# Mutational analysis of a minibinder against a sigma-70 family factor

The surface covered by this binder is formed mainly by two helices of a sigma-70 family RNA polymerase sigma factor from Oscillatoriales. It runs from a basic edge, across a hydrophobic patch, to a cluster of acidic side chains. The binder, a helical protein of 75 residues, lies against it chiefly through its second and third helices.

Target sequence: MPFDPERNRLQDEELMMLAIEAQRHPPKSRERRMVLTKLVEKILKSGRLCRPRSGEFPEIYEDIYEEAIQKLMIYICEKIDQYKPEKSPVMRWVNFYMEKRFFNDAIREIIGPSTVKVESIPDENNLEQPEKIPLLSELILDYIENDPEQLCQNLRHKMYPHLNFQSLAIRILAREKWREISADLGIPISTLSSFYQRSIRELSPHIKLYLNR

Starting binder sequence: LEALRRFFRGLDAAEFFAWLRYLRRRLLARIDAAVGDRSSPEGRSLRRELRRLLRFLFRLYHEVVEEDDDDDDDD

All structures and changes in binding described here come from a model's assessment of each interface, not from experiment. Each mutant is built on the best design so far, initially the starting binder, and compared with it. Mutated positions always belong to the binder.

## 1. Arg26Glu

Arg26, in the second helix, has no lasting contact with the target. When Arg26Glu is introduced, predicted binding holds steady. The glutamate finds no partner either, which probably explains why the charge reversal is tolerated, although the binder settles a little differently. The starting design is retained.

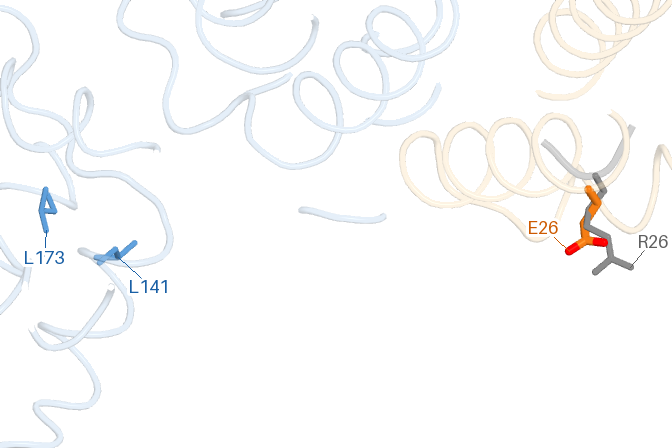
Arg26Glu with target Leu141 and Leu173, showing the old side chain in gray, the new one in orange and target residues in blue. In every panel, a dashed line is a polar contact in that particular model; the text goes by what most predictions agree on, which may be fewer bonds.

## 2. Phe58Tyr/Asp75Gln

Phe58, in the third helix, rests against target Thr37 and Glu41, while the terminal Asp75 grazes target Arg30. This mutant is predicted to bind less well and is set aside. Tyr58 lies against target Leu44 instead, Gln75 is free, and binder Glu15 gains a salt bridge to target Lys28. The added hydroxyl may displace the ring from its seat, but the two mutations cannot be judged separately.

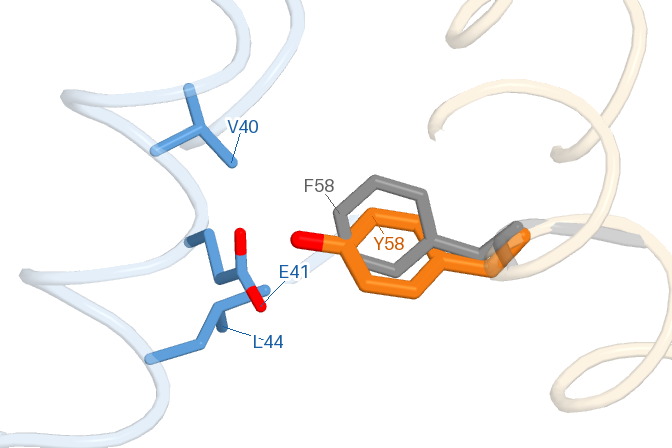
Phe58Tyr with target Val40, Glu41 and Leu44.

## 3. Asp12Ile

Asp12, in the loop before the second helix, forms a salt bridge with target Lys28. Asp12Ile weakens predicted binding and is discarded. Isoleucine touches the lysine but cannot pair with its charge. As the binder moves, its Phe58 reaches target Leu44 and its Arg25 loses a salt bridge to target Glu67, so the cost may extend beyond the loop.

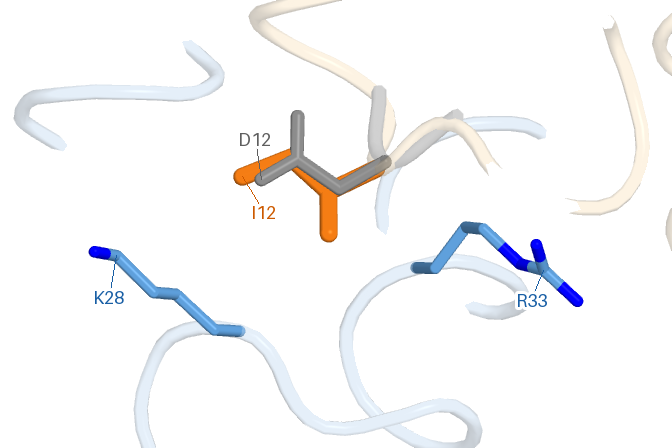
Asp12Ile with target Lys28 and Arg33.

## 4. Phe7Trp/Arg25Phe

Phe7, in the first helix, has no regular partner on the target, whereas Arg25, in the second, bridges to target Glu67 and Glu109. The computed affinity of this mutant trails that of the best design so far, and it is dropped. Neither new ring engages the target. Removal of the arginine's salt bridges is the likelier cause, though an effect of the bulky tryptophan cannot be excluded.

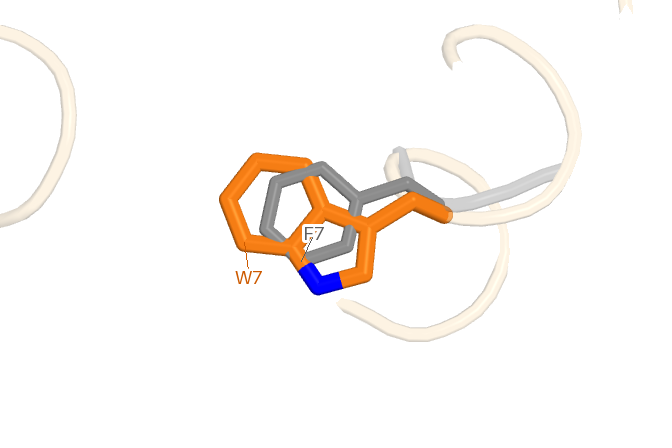
Phe7Trp, with no target residue near enough to be drawn.

## 5. Glu15Asp

Glu15, early in the second helix, brushes target Lys28. Glu15Asp is predicted to be a neutral mutation for binding and is not adopted. The shorter acid remains at the margin of the lysine, while binder Asp12 loses its salt bridge to it. Since this carries no evident penalty, that bridge alone may not account for the result with Asp12Ile.

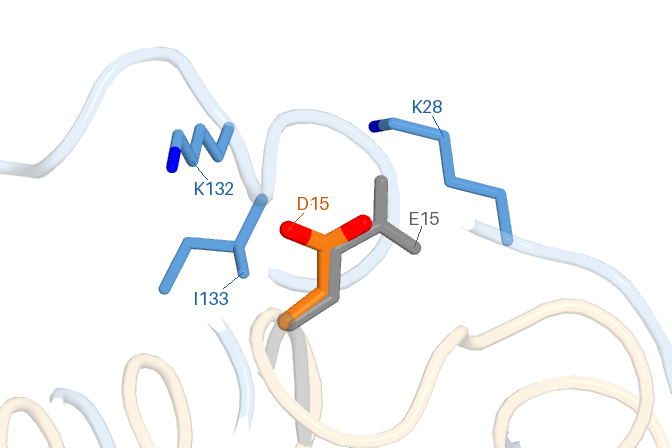
Glu15Asp with target Lys28, Lys132 and Ile133.

## 6. Asp69Tyr

Asp69, late in the third helix, lies against target Met34. When introduced into this binder, Asp69Tyr improves predicted binding. Tyrosine keeps the contact with Met34 and extends to target Glu31. An aromatic ring plausibly suits the methionine better than a carboxylate does, and it avoids placing a negative charge near the glutamate. This mutant becomes the best design so far.

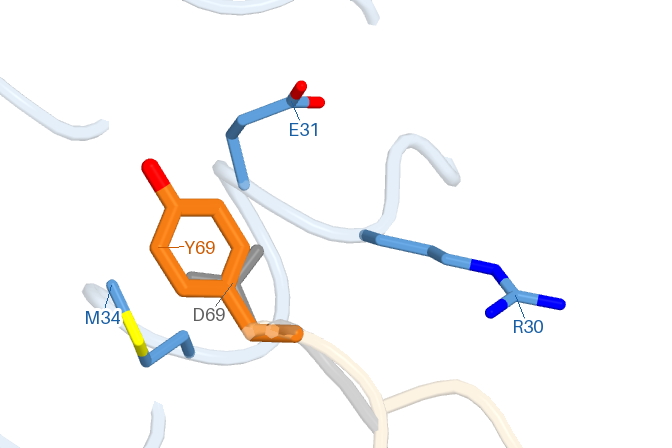
Asp69Tyr with target Arg30, Glu31 and Met34.

## 7. Phe17Leu/His62Lys

Phe17, in the second helix, occupies the hydrophobic patch of target Val40, Met73, Ile74 and Cys77. His62, in the third, touches target Thr37 and Lys38 and hydrogen-bonds to Glu41. With both mutations in place, modelled binding improves, and both are carried forward alongside Tyr69.

Leu17 contacts only Met73 and Ile74, while binder Phe58 now reaches target Val40. Lys62 lies along target Thr37 and Glu41 and forms a salt bridge with the latter. The gain could come from this charge pair, from a better sharing of the hydrophobic surface, or from both.

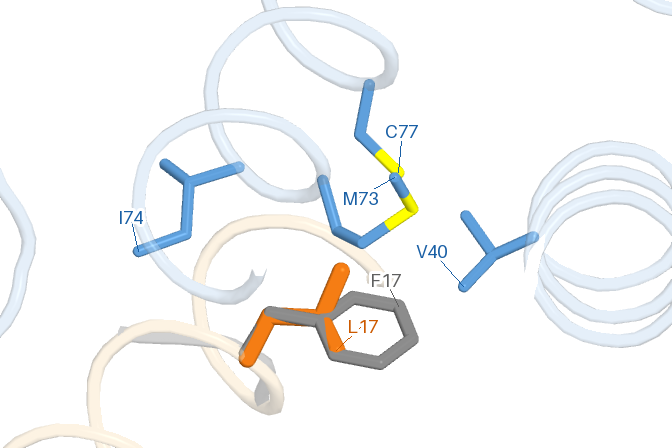
Phe17Leu with target Val40, Met73, Ile74 and Cys77.

## 8. Ala18Val

Ala18, in the second helix, only just reaches target Ile74. The Ala18Val mutant is expected to bind about as well as its parent and is not kept. Valine sits more fully against Ile74, but extra contact at the rim of the patch apparently adds little.

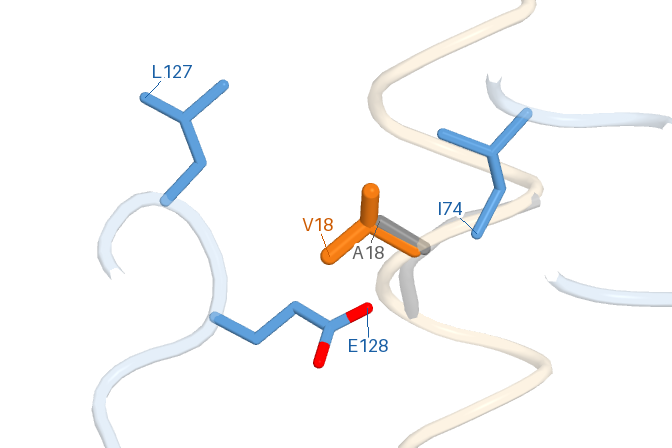
Ala18Val with target Ile74, Leu127 and Glu128.

## 9. Leu17Val/Arg30Thr

Leu17 rests on target Met73 and Ile74, and the binder's own Arg30, in the second helix, makes no persistent contact. Together the mutations weaken predicted binding and are rejected. Val17 keeps both partners and adds target Cys77, while Thr30 stays unengaged. Binder Asp12 and Ala14 come against target Lys28 and Cys77 respectively, and binder Arg21 leaves target Lys71. These contacts do not explain the decline. Both new residues are β-branched and may be less favorable to the helix.

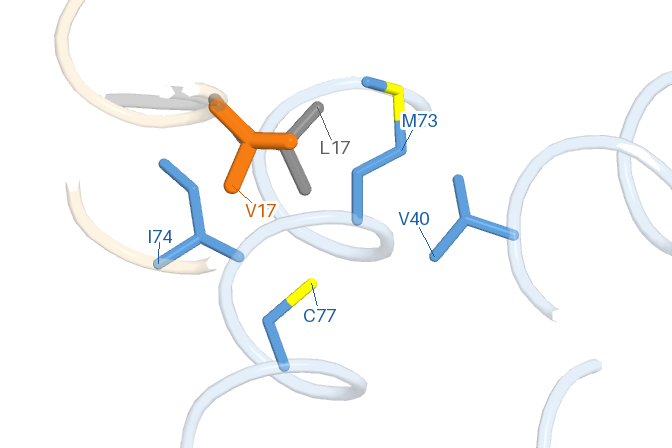
Leu17Val with target Val40, Met73, Ile74 and Cys77.

## 10. Asp71Arg

Asp71, in the acidic end of the third helix, has no stable partner on the target. The predicted affinity conferred by Asp71Arg is comparable to that of the best design so far, which stands. Arginine also makes no lasting contact, so charge seems to matter little here.

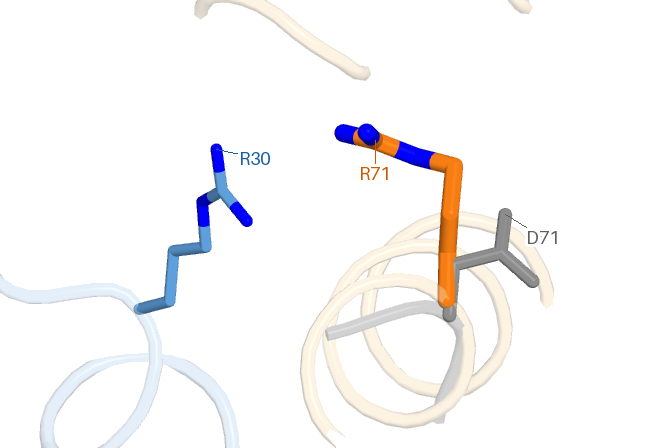
Asp71Arg with target Arg30.

## 11. Arg24Asn/Arg30Tyr

Arg24, in the second helix, bridges to target Glu66 and Glu67, lies against Glu66 and Gln70, and hydrogen-bonds to the backbone of Asp63. Binder Arg30 is unengaged. The pair amounts to a predicted downgrade in binding and is not retained.

Asn24 holds only a hydrogen bond to target Gln70. Binder Tyr30 and Tyr22 reach target Leu173 and Leu135 respectively, while binder Arg38 leaves target Ile60. A short, neutral amide probably cannot replace arginine in the acidic cluster, although the mutation at position 30 may contribute.

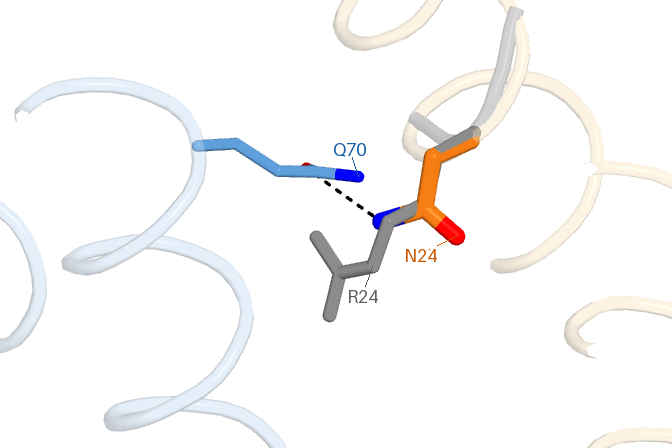
Arg24Asn with target Gln70.

## 12. Phe7Leu

Phe7 has no sustained contact with the target. When introduced into this binder, Phe7Leu has no appreciable effect on predicted binding, and it is left out. Leucine is equally detached, suggesting that the interface does not need a ring here.

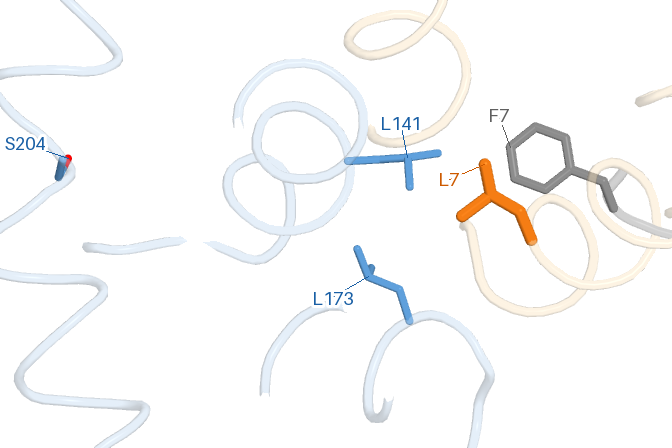
Phe7Leu with target Leu141, Leu173 and Ser204.

## 13. Leu17Pro

Leu17 sits within the second helix, facing target Met73 and Ile74. When Leu17Pro is introduced, predicted binding declines sharply, and the mutant is discarded. Proline still touches both residues, but its surroundings rearrange. Binder Asp12 and Glu15 lose their salt bridges to target Lys28, though Asp12 now leans on it. Binder Ala18 replaces Arg21 against target Ile74, and binder Ala14 meets target Glu78. Lacking a backbone amide hydrogen, proline probably distorts the helix that presents these side chains.

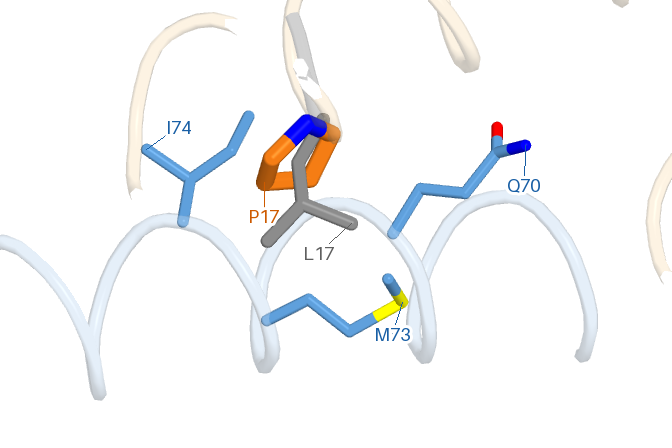
Leu17Pro with target Gln70, Met73 and Ile74.

## 14. Arg26Ala/Leu28Val

In the second helix, Arg26 is free of the target and Leu28 skims target Asp63. This mutant is predicted to bind about the same and is not carried forward. Neither new residue makes a lasting contact. Binder Arg24 gives up its bonds to target Asp63 and Glu66, but hydrogen-bonds to Gln70 and joins binder Arg21 against target Glu67. The long arginines seem able to exchange partners within the cluster at little cost.

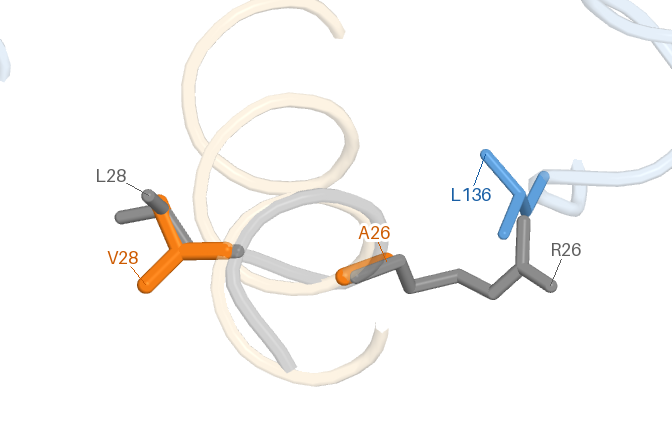
Arg26Ala/Leu28Val with target Leu136.

## 15. Arg51Asn/Leu54Arg

In the third helix, Arg51 lies against target Glu66 and forms a salt bridge with it, while Leu54 lightly touches target Gln70. The mutations weaken computed binding and are set aside. Asn51 is out of contact, and Arg54 takes over the bridge to Glu66. Binder Arg24 loses its bridge to target Glu66 and its contact with Gln70, binder Arg38 leaves target Ile60, and binder Ala14 reaches target Glu78. The relocated charge may compete with Arg24, though neither mutation is tested alone.

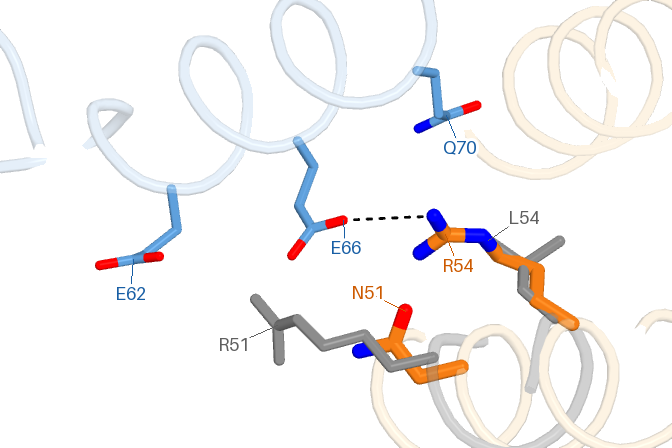
Arg51Asn/Leu54Arg with target Glu62, Glu66 and Gln70.

## 16. Arg25Glu

Arg25 pairs with target Glu67 and Glu109. The predicted affinity conferred by Arg25Glu trails that of the best design so far, which is kept. Glutamate places a negative charge beside both acids, presumably turning attraction into repulsion. Together with the mutant containing Phe25, this points to a preference for positive charge here.

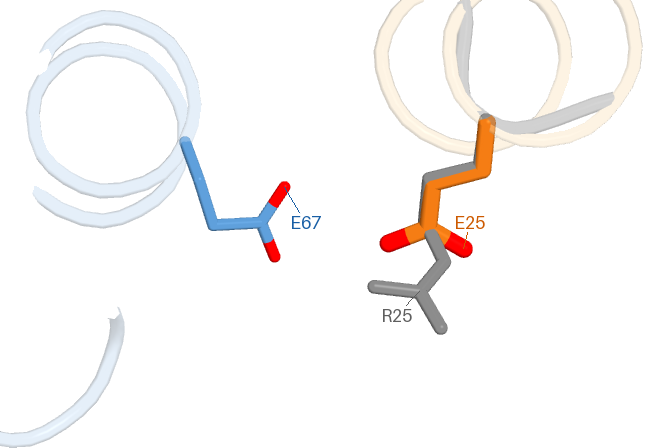
Arg25Glu with target Glu67.

## 17. Arg59Tyr

Arg59, in the third helix, has no consistent partner on the target. Arg59Tyr is predicted to be neutral for binding and is not adopted. Tyrosine lies against target Glu41 and hydrogen-bonds to it, but binder Asp72 loses its contact and salt bridge with target Arg30. The gain and loss may offset each other.

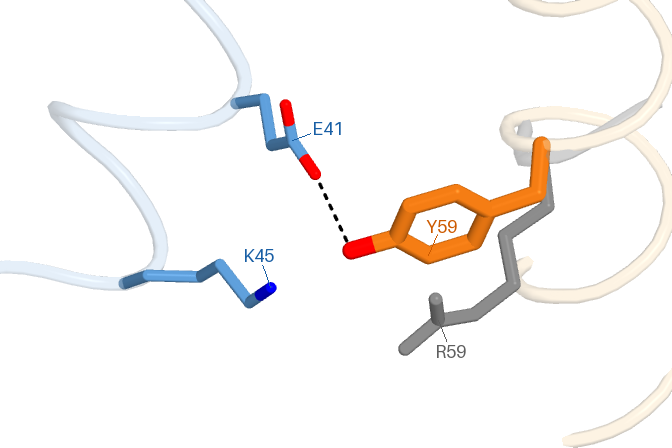
Arg59Tyr with target Glu41 and Lys45.

## The resulting design

The best design overall is Phe17Leu/His62Lys/Asp69Tyr. It is predicted to bind better than the starting binder, and its interface is modelled with confidence.

Final binder sequence: LEALRRFFRGLDAAEFLAWLRYLRRRLLARIDAAVGDRSSPEGRSLRRELRRLLRFLFRLYKEVVEEDYDDDDDD

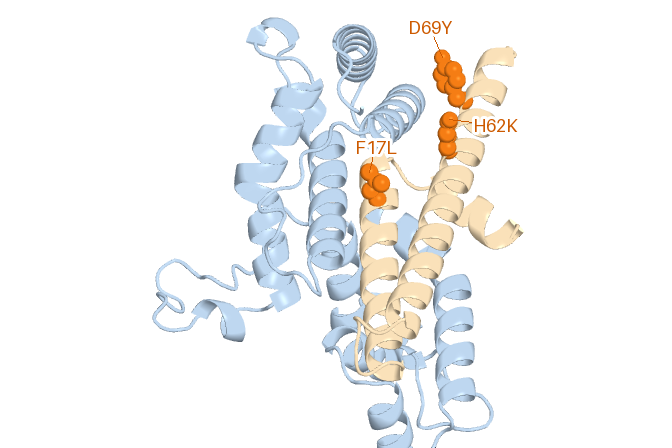
The final complex, with the target in pale blue, the binder in pale orange and the side chains that differ from the start as orange spheres.

## What the target asks of a binder

At the acidic cluster of target Asp63, Glu66, Glu67 and Glu109, the predictions favor long, positive side chains, supplied by binder Arg21, Arg24, Arg25, Arg38, Arg47 and Arg51. The evidence is clearest for position 25. Positions 24 and 51 were changed only in pairs, and the rest were not varied. At the basic edge, binder Asp12 and Glu15 face target Lys28, and binder Asp68 and Asp72 face target Arg30.

Between these regions, the predictions favor a helix-compatible hydrophobic residue such as leucine at binder position 17, against target Met73 and Ile74. The favored design also places Phe58 over target Thr37 and Val40, Lys62 beside target Glu41, and Tyr69 over target Glu31 and Met34. Of these, only Tyr69 is shown to improve predicted binding on its own.

The changes to avoid are proline at binder position 17, loss or reversal of positive charge facing the acidic cluster, and isoleucine in place of Asp12. Binder positions 7, 15, 18, 26, 28, 59 and 71 each accept at least one substitution without predicted benefit, so a new contact at the periphery is not in itself a sign of a better design.